User: The target is endoribonuclease YbeY from Candidatus Jorgensenbacteria, and the binder is a 75-residue minibinder.

Target: MTREDRAGRGRVEVAYDCFRFKHVAGTVARAVRAALFFGKKEKTAVFVFLVSDSVMAKINRETRGKNRATNVLSFVPPGGFPHPEAGDKNPYLGEIYLAPDFIKKSREDIAFLAIHAALHLLGYSHAQNNDRIEMEACEKKIYSAYVKHHHRN

Starting binder: GDREEAVREVRALEEYFLEAFKDNPAIQERVRELFDRFIAENPDLILENLKLSKKMLLHAVYAIYEKVLAEQAAQ

Modelled complex:
């Protein structure tokens, strides 16, 4: 058990497969935590993987049938799913994959995308028009609060 | 060697799910088919990136679980 489990807040772990992604891991962790705080999902675990474009393309191909990199993918365990890692990090919310190189080339904001992905793990969806509007409103609110707190500190 | 060990770890994940779904043979059958196909089609990925391989399989089992349960609930 890590020191963050003892703090009693949700646990966000960020791993990366390239050393150059280390400099954004903290930013991503804080952005995901902001979304979890907004959603009041205390003591949930989220795994975030910062991956190269080639790894992202492999994931996207094998899970979505798309032979290309993308900026972000998220995976929500179904309700009641017997997750092999649940005993270590219960409750377990899901996994987020971000491609920092792709995001940089696309001139996107990795913190905003991390918040977007975290909302998917929290159950927000854009399958329906009303759900999409609600999710977008939450994204903007969370991002604004994240930016305000990040700049003050 | 290393390839055999990596495949054993993937098979261990399969066995975890077969036990977890011991009361749902329909899920078990699709899990077996998935793992057999993945191992046959992706031996180099399993060796080169075992962690990614296990995560990709995990995400595929999510889909199996949702689909089979939805089908069974629609009975």
């Amino acid at each position: 058990m890590t020191r963050e489990d003892r703090a009693g807040r949700g646990r966000v772990e960020v791993a990366y497969d390239c050393f150059r992604f280390k400099h954004v891991a903290g930013t991503v962790a804080r952005a995901v935590r902001a979304a979890l705080f907004f959603g009041k999902k205390e003591k949930t675990a989220v795994f975030v993987f910062l991956v190269s474009d080639s790894v992202m393309a492999k994931i996207n191909r094998e899970t979505r049938g798309k032979n290309r990199a993308t900026n972000v993918l998220s995976f929500v365990p179904p309700g009641g799913f017997p997750h092999p890692e649940a005993g270590d990090k219960n409750p377990y919310l899901g996994e987020i994959y971000l491609a920092p190189d792709f995001i940089k080339k696309s001139r996107e904001d990795i913190a905003f995308l991390a918040i977007h992905a975290a909302l998917h793990l929290l159950g927000y969806s854009h399958a329906q028009n009303n759900d999409r509007i609600e999710m977008e409103a939450c994204e903007k609110k969370i991002y604004s609060a994240y930016v305000k707190h990040h700049h003050r500190n | 060697g290393d390839r055999e060990e990596a495949v054993r770890e993937v098979r261990a994940l399969e066995e975890y799910f077969l036990e977890a779904f011991k009361d749902n043979p329909a899920i078990q059958e699709r899990v077996r088919e998935l793992f057999d196909r993945f191992i046959a089609e992706n031996p180099d990925l399993i060796l080169e990136n075992l962690k990614l391989s296990k995560k990709m399989l995990l995400h595929a089992v999510y889909a199996i679980y949702e689909k089979v349960l939805a089908e069974q609930a629609a009975q």

What does the site look like?

Advisor: The target offers strands carrying F49, F75, E95 and Y97, a helix spanning V55 to T63, and a proline-rich loop around F81. The binder meets them with helices 1 and 4. Every structure and binding outcome here is computed, not measured. Each mutant is compared with the baseline, the best binder so far.

User: Binder F38, in helix 2, has no steady contact, while H59, in helix 4, rests against target F75 and Y97. Is F38W/H59S harmful or helpful?

Advisor: Harmful, by prediction. W38 hydrogen-bonds to target E62, and S59 keeps target F75 but loses Y97. Neither mutation can be blamed separately.

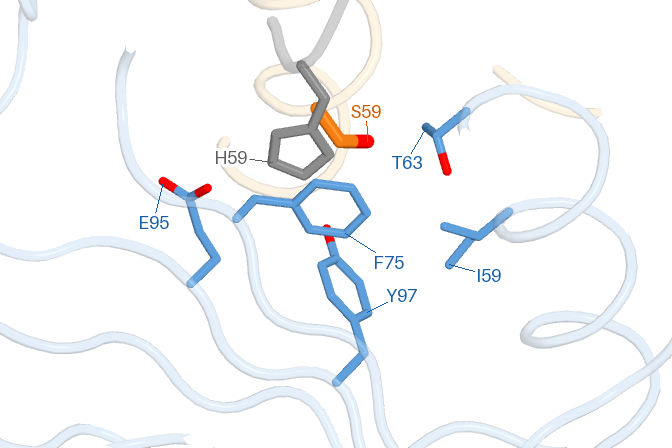
H59S, with the old side chain gray, the new one orange, and target residues including F75 and Y97 blue. In every panel, a dashed line is a polar contact in that particular model; some don't hold up in repeat predictions, and the text doesn't count them.

User: Binder L13, in helix 1, touches target P84. Y62, in helix 4, lies against target F75 and the loop, hydrogen-bonding to H83 and E95. True or false: L13F/Y62L weakens binding.

Advisor: True, predicted binding weakens. F13 still touches target P84, and L62 keeps most of the packing, but neither hydrogen bond survives. The missing tyrosine hydroxyl probably matters.

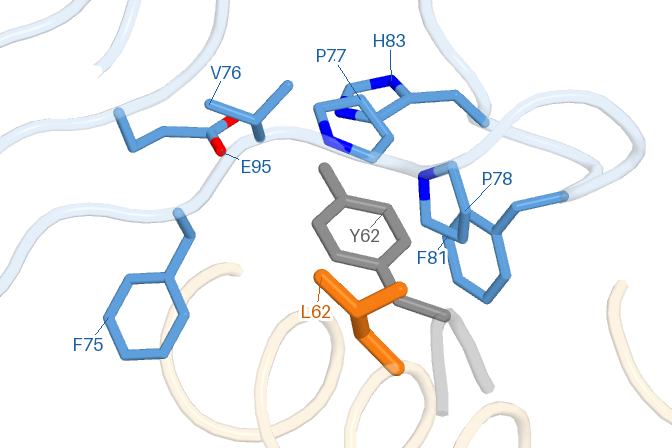
Y62L beside target F75, H83 and E95.

User: In helix 4, binder L58 contacts target F81, H83 and P84. Y65 contacts target P78 and F81 and hydrogen-bonds to the G79 and G80 backbone. What is your verdict on L58I/Y65L?

Advisor: A large predicted hindrance. The binder shifts, I58 meets target P84 and E85, and L65 retains only target F81. Altered branching and lost hydrogen bonds may both loosen the hold on the loop.

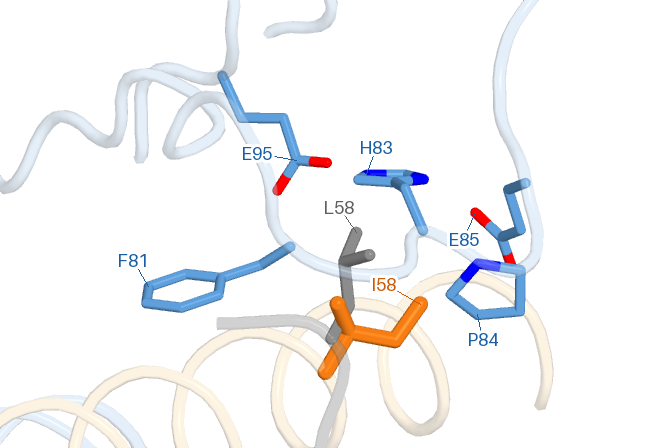
L58I beside target F81, P84 and E85.

User: Binder L13 and L58 both touch target P84. Does L13I/L58A harm or help the complex?

Advisor: It is predicted to harm it. I13 has no steady contact, and A58 only grazes target F81. Alanine is probably too short to fill the space against the loop.

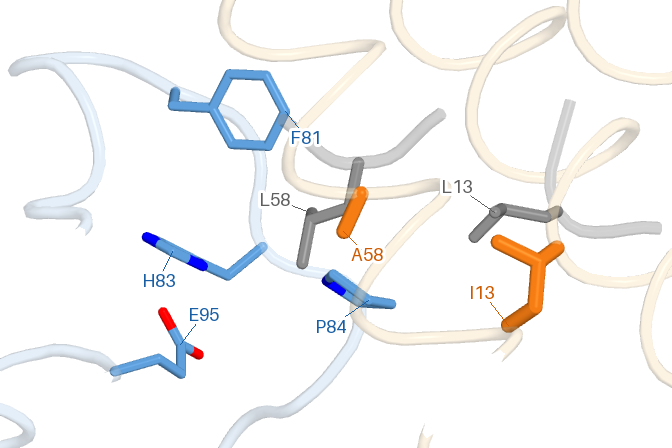
L13I/L58A beside target F81, H83 and P84.

User: Binder F17, in helix 1, contacts target F81 and P84, and E66, in helix 4, contacts target P78. True or false: F17Q/E66L weakens binding.

Advisor: True, as modelled. L66 keeps target P78, but Q17 merely brushes target F81 and P82, and the binder moves. This suggests the phenyl ring helps seat helix 1.

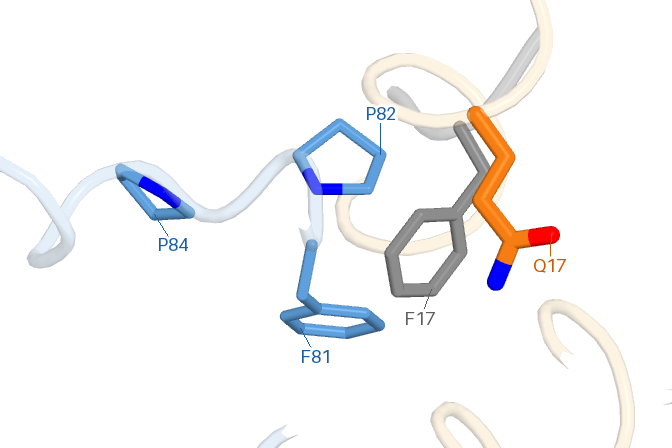
F17Q beside target F81, P82 and P84.

User: Binder L52, in helix 4, leans on target V55 and I59, and E66 on target P78. Is L52Q/E66R a help, a hindrance or neither?

Advisor: A severe predicted hindrance. The binder cannot be placed reliably, so contacts offer no explanation. Putting polar glutamine against a hydrophobic patch may contribute.

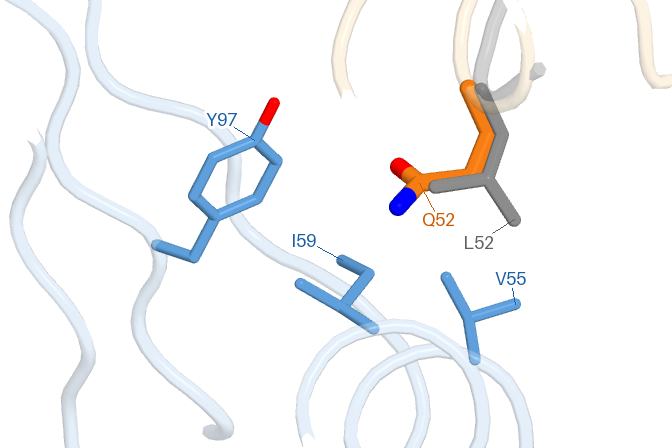
L52Q laid onto the baseline pose, beside target V55, I59 and Y97.

User: Binder F17 touches the target loop, while K55, in helix 4, touches target F49 and forms a salt bridge with E95. Is F17G/K55I harmful or helpful?

Advisor: Very harmful in the prediction, which finds no trustworthy arrangement. Losing a ring and a charge could each matter, and glycine also tends to destabilize helices.

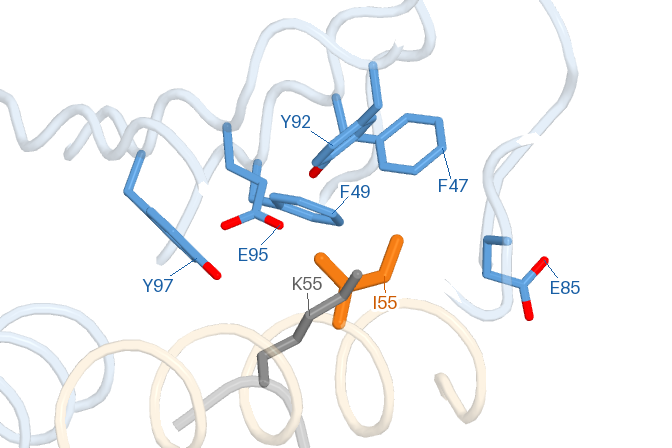
K55I beside target F49, E85 and E95.

User: Binder F17 and Y62 share target F81, and Y62 bonds to target H83 and E95. True or false: F17V/Y62M weakens binding.

Advisor: True, computed binding falls. The binder shifts, with V17 just reaching target P82. M62 keeps much of the packing and adds target Y92, but lacks the hydrogen bonds. Hydrophobicity alone seems insufficient to replace these rings.

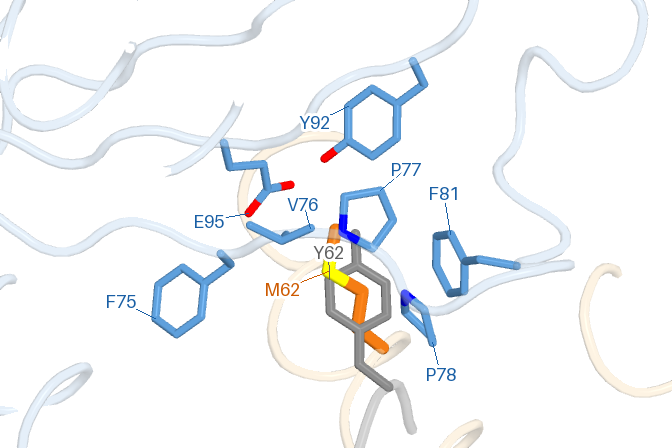
Y62M beside target F75, F81 and Y92.

User: Binder L13 touches target P84. Its helix 1 neighbor Y16 covers target P82 to P84, hydrogen-bonding to the P82 and H83 backbone. Your verdict on L13E/Y16Q?

Advisor: Neither help nor hindrance: predicted binding barely changes. E13 approaches the like-charged target E85, and Q16 keeps only target P84. The lost contacts appear dispensable here.

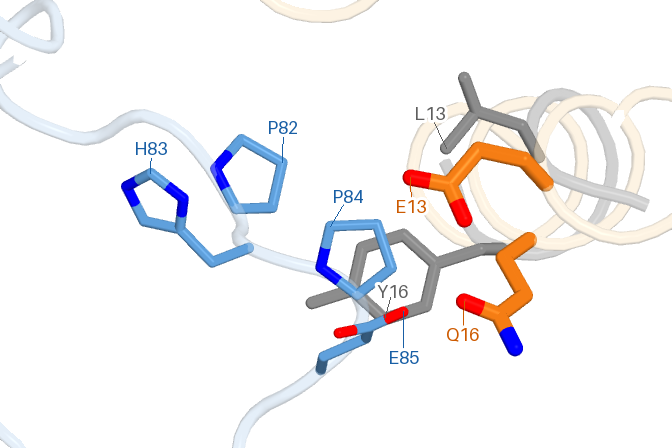
L13E/Y16Q beside target P82, H83, P84 and E85.

User: Binder L58 sits against target F81, H83 and P84, and E66 against target P78. Is L58I/E66R harmful or helpful?

Advisor: Strongly harmful, by prediction. I58 keeps those partners and adds target E85, while R66 hardly reaches target P78. Binder K55 loses its salt bridge to target E95. Both mutations have appeared in other large setbacks, so either could be responsible.

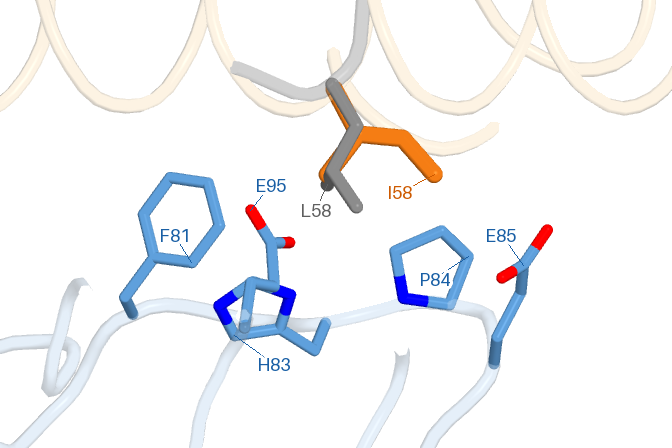
L58I, with the old binder laid onto the new pose, beside target F81, H83 and P84.

User: Binder F17 and Y65 both contact target F81, and Y65 also bonds to the loop backbone. True or false: F17Q/Y65N weakens binding.

Advisor: True, weaker binding is expected. The binder repositions, Q17 has no steady partner, and N65 keeps only target F81. Small amides probably cannot cover the loop as the rings do.

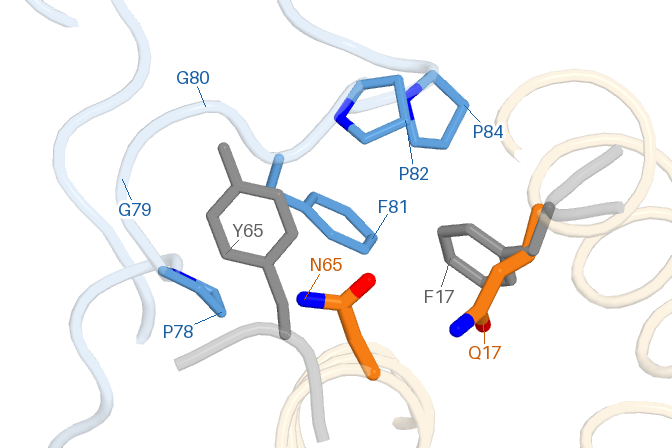
F17Q/Y65N beside target P78, G79, G80 and F81.

User: In helix 4, binder K51 lies against target F49, and S53 has no steady contact. Is K51E/S53T a help, a hindrance or neither?

Advisor: A large predicted help, and this mutant becomes the baseline. E51 lightly touches target M1 and R3, T53 has no steady partner, and binder R37 gains a salt bridge with target E62. A negative charge may suit target R3 better, though these modest contacts do not fully explain the gain.

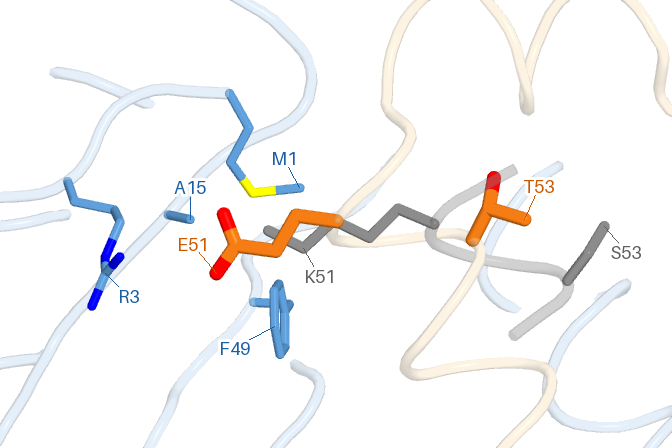
K51E/S53T beside target M1, R3 and F49.

User: Binder I46, in helix 3, has no steady contact. H59 now touches target F75, E95 and Y97, hydrogen-bonding to the latter two. Is I46V/H59S harmful or helpful?

Advisor: Helpful, as modelled, so both join the baseline. V46 makes no steady contact, while S59 keeps target F75 and both hydrogen bonds. Binder K55 loses its bridge to target E95 but gains target F47 and a backbone hydrogen bond to Y97. Serine may let the helix settle closer. Its earlier setback came with F38W on a different baseline, so context seems to matter.

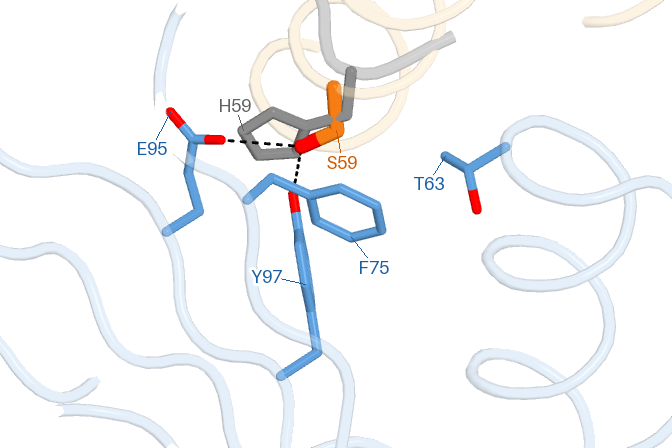
H59S beside target F75, E95 and Y97.

User: In helix 4, binder L52 now contacts target M1, F49, V51 and Y97. M56 contacts target V55 and I59, with a backbone hydrogen bond to Y97. True or false: L52F/M56N weakens binding.

Advisor: True, predicted binding is much weaker. F52 retains only target F49 and V51, and N56 only the backbone bond. Flexible aliphatic side chains probably fit this hydrophobic surface better.

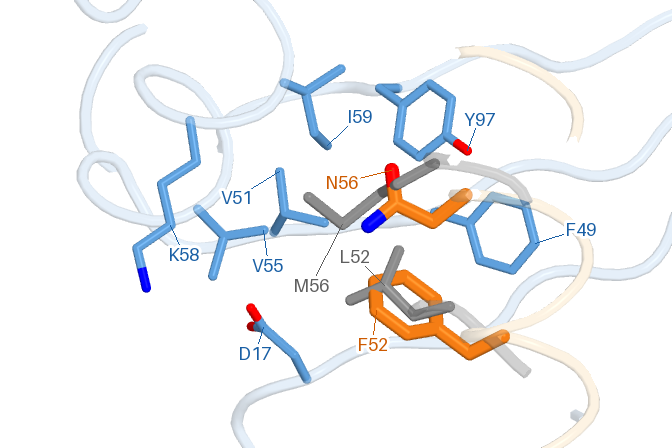
L52F/M56N beside target F49, V51, V55, I59 and Y97.

User: Binder N49, in a loop, touches target D17, and L58 touches target F81, H83 and P84. Your verdict on N49F/L58S?

Advisor: A major predicted hindrance, with no dependable placement of the binder. Losing leucine's hydrophobic bulk is a plausible cause, but N49F may contribute.

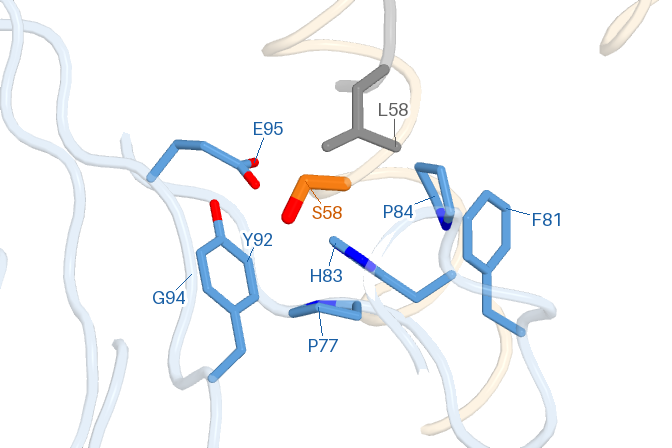
L58S laid onto the baseline pose, beside target F81, H83 and P84.

User: In helix 1, binder Y16 bonds to the target loop's backbone, and F21 touches target F81 and P82. Does Y16I/F21Y harm or help?

Advisor: It harms predicted binding. I16 keeps only target P84, Y21 keeps only target P82, and binder L58 and Y62 lose target H83. Since Y16Q was tolerated alongside L13E, isoleucine's shape or the new hydroxyl seems a likelier cause than the lost backbone bonds.

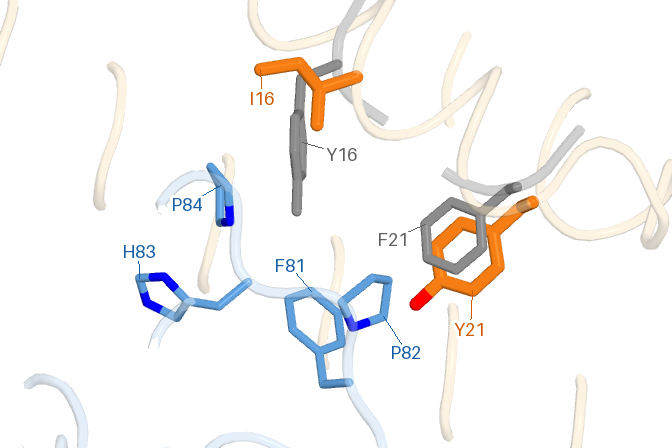
Y16I/F21Y beside target F81, P82, H83 and P84.

User: Binder E51 now forms a salt bridge with target R3, touching F49 and lying near E13. S59 bonds to target E95 and Y97. True or false: E51K/S59H weakens binding.

Advisor: True, and the computed loss is large. K51 pairs with target E13 instead, and H59 touches target F75 and Y97 without hydrogen bonds. Binder V46 and T53 remain, suggesting that E51, S59 or both drive much of the earlier gains.

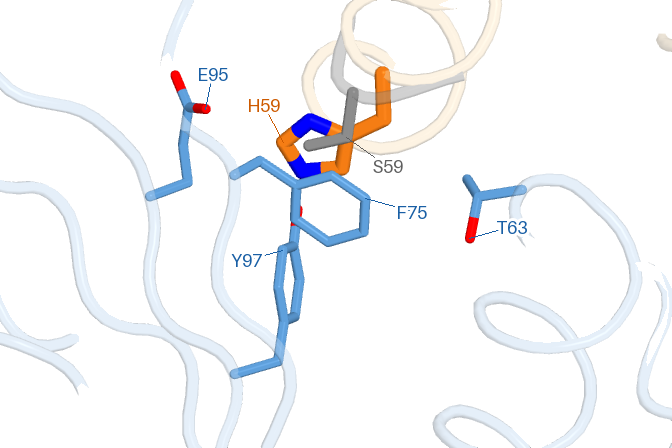
S59H beside target F75, E95 and Y97.

User: Binder F17 and L58 both rest on target F81 and P84. Is F17Y/L58R a help, a hindrance or neither?

Advisor: A predicted hindrance. Y17 keeps only target F81, while R58 turns to target Y92 and forms a salt bridge with E95. Binder Y62 loses its hydrogen bond to target H83. The new polar contacts apparently fail to repay the lost packing.

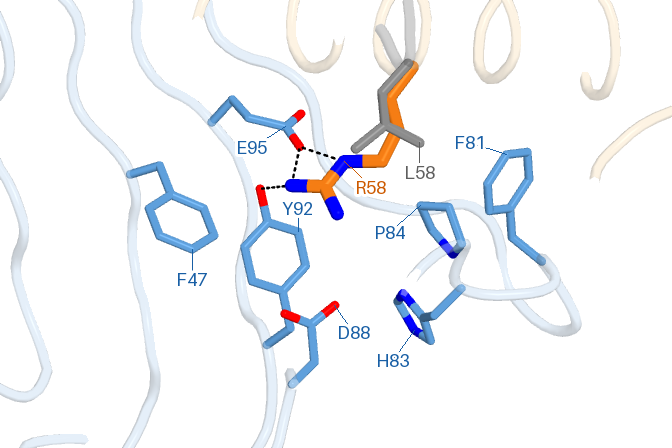
L58R beside target F81, Y92 and E95.

User: Which design is best overall?

Advisor: The one carrying I46V/K51E/S53T/H59S. It is predicted to bind far better than the start, with a confidently modelled interface.

Final binder: GDREEAVREVRALEEYFLEAFKDNPAIQERVRELFDRFIAENPDLVLENLELTKKMLLSAVYAIYEKVLAEQAAQ

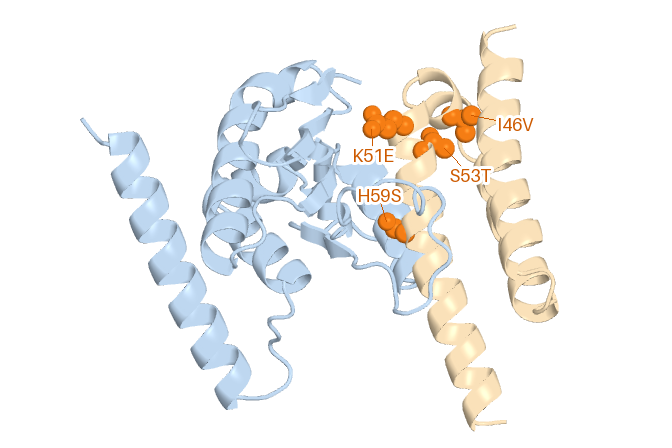
The final complex, with the target pale blue, the binder pale orange and the mutated side chains as orange spheres.

User: What does this target want from a binder?

Advisor: The predictions favor hydrophobic cover for the target loop around F81, supplied by binder F17, F21 and L58. They also favor tyrosines at binder positions 62 and 65, which combine packing with hydrogen bonds. Along the target's strands and helix, they favor an acidic binder residue at 51 near target R3, aliphatic residues at 52 and 56, and a small hydrogen-bonding residue at 59 facing target E95 and Y97. Binder K55 seems worth keeping, while positions 13 and 16 tolerate some polar replacements.

Because the mutations come in pairs, these individual preferences are inferences. The predictions argue against removing the binder's rings at 17, 62 or 65, placing arginine at 66, or replacing L58 with a smaller, beta-branched or charged side chain.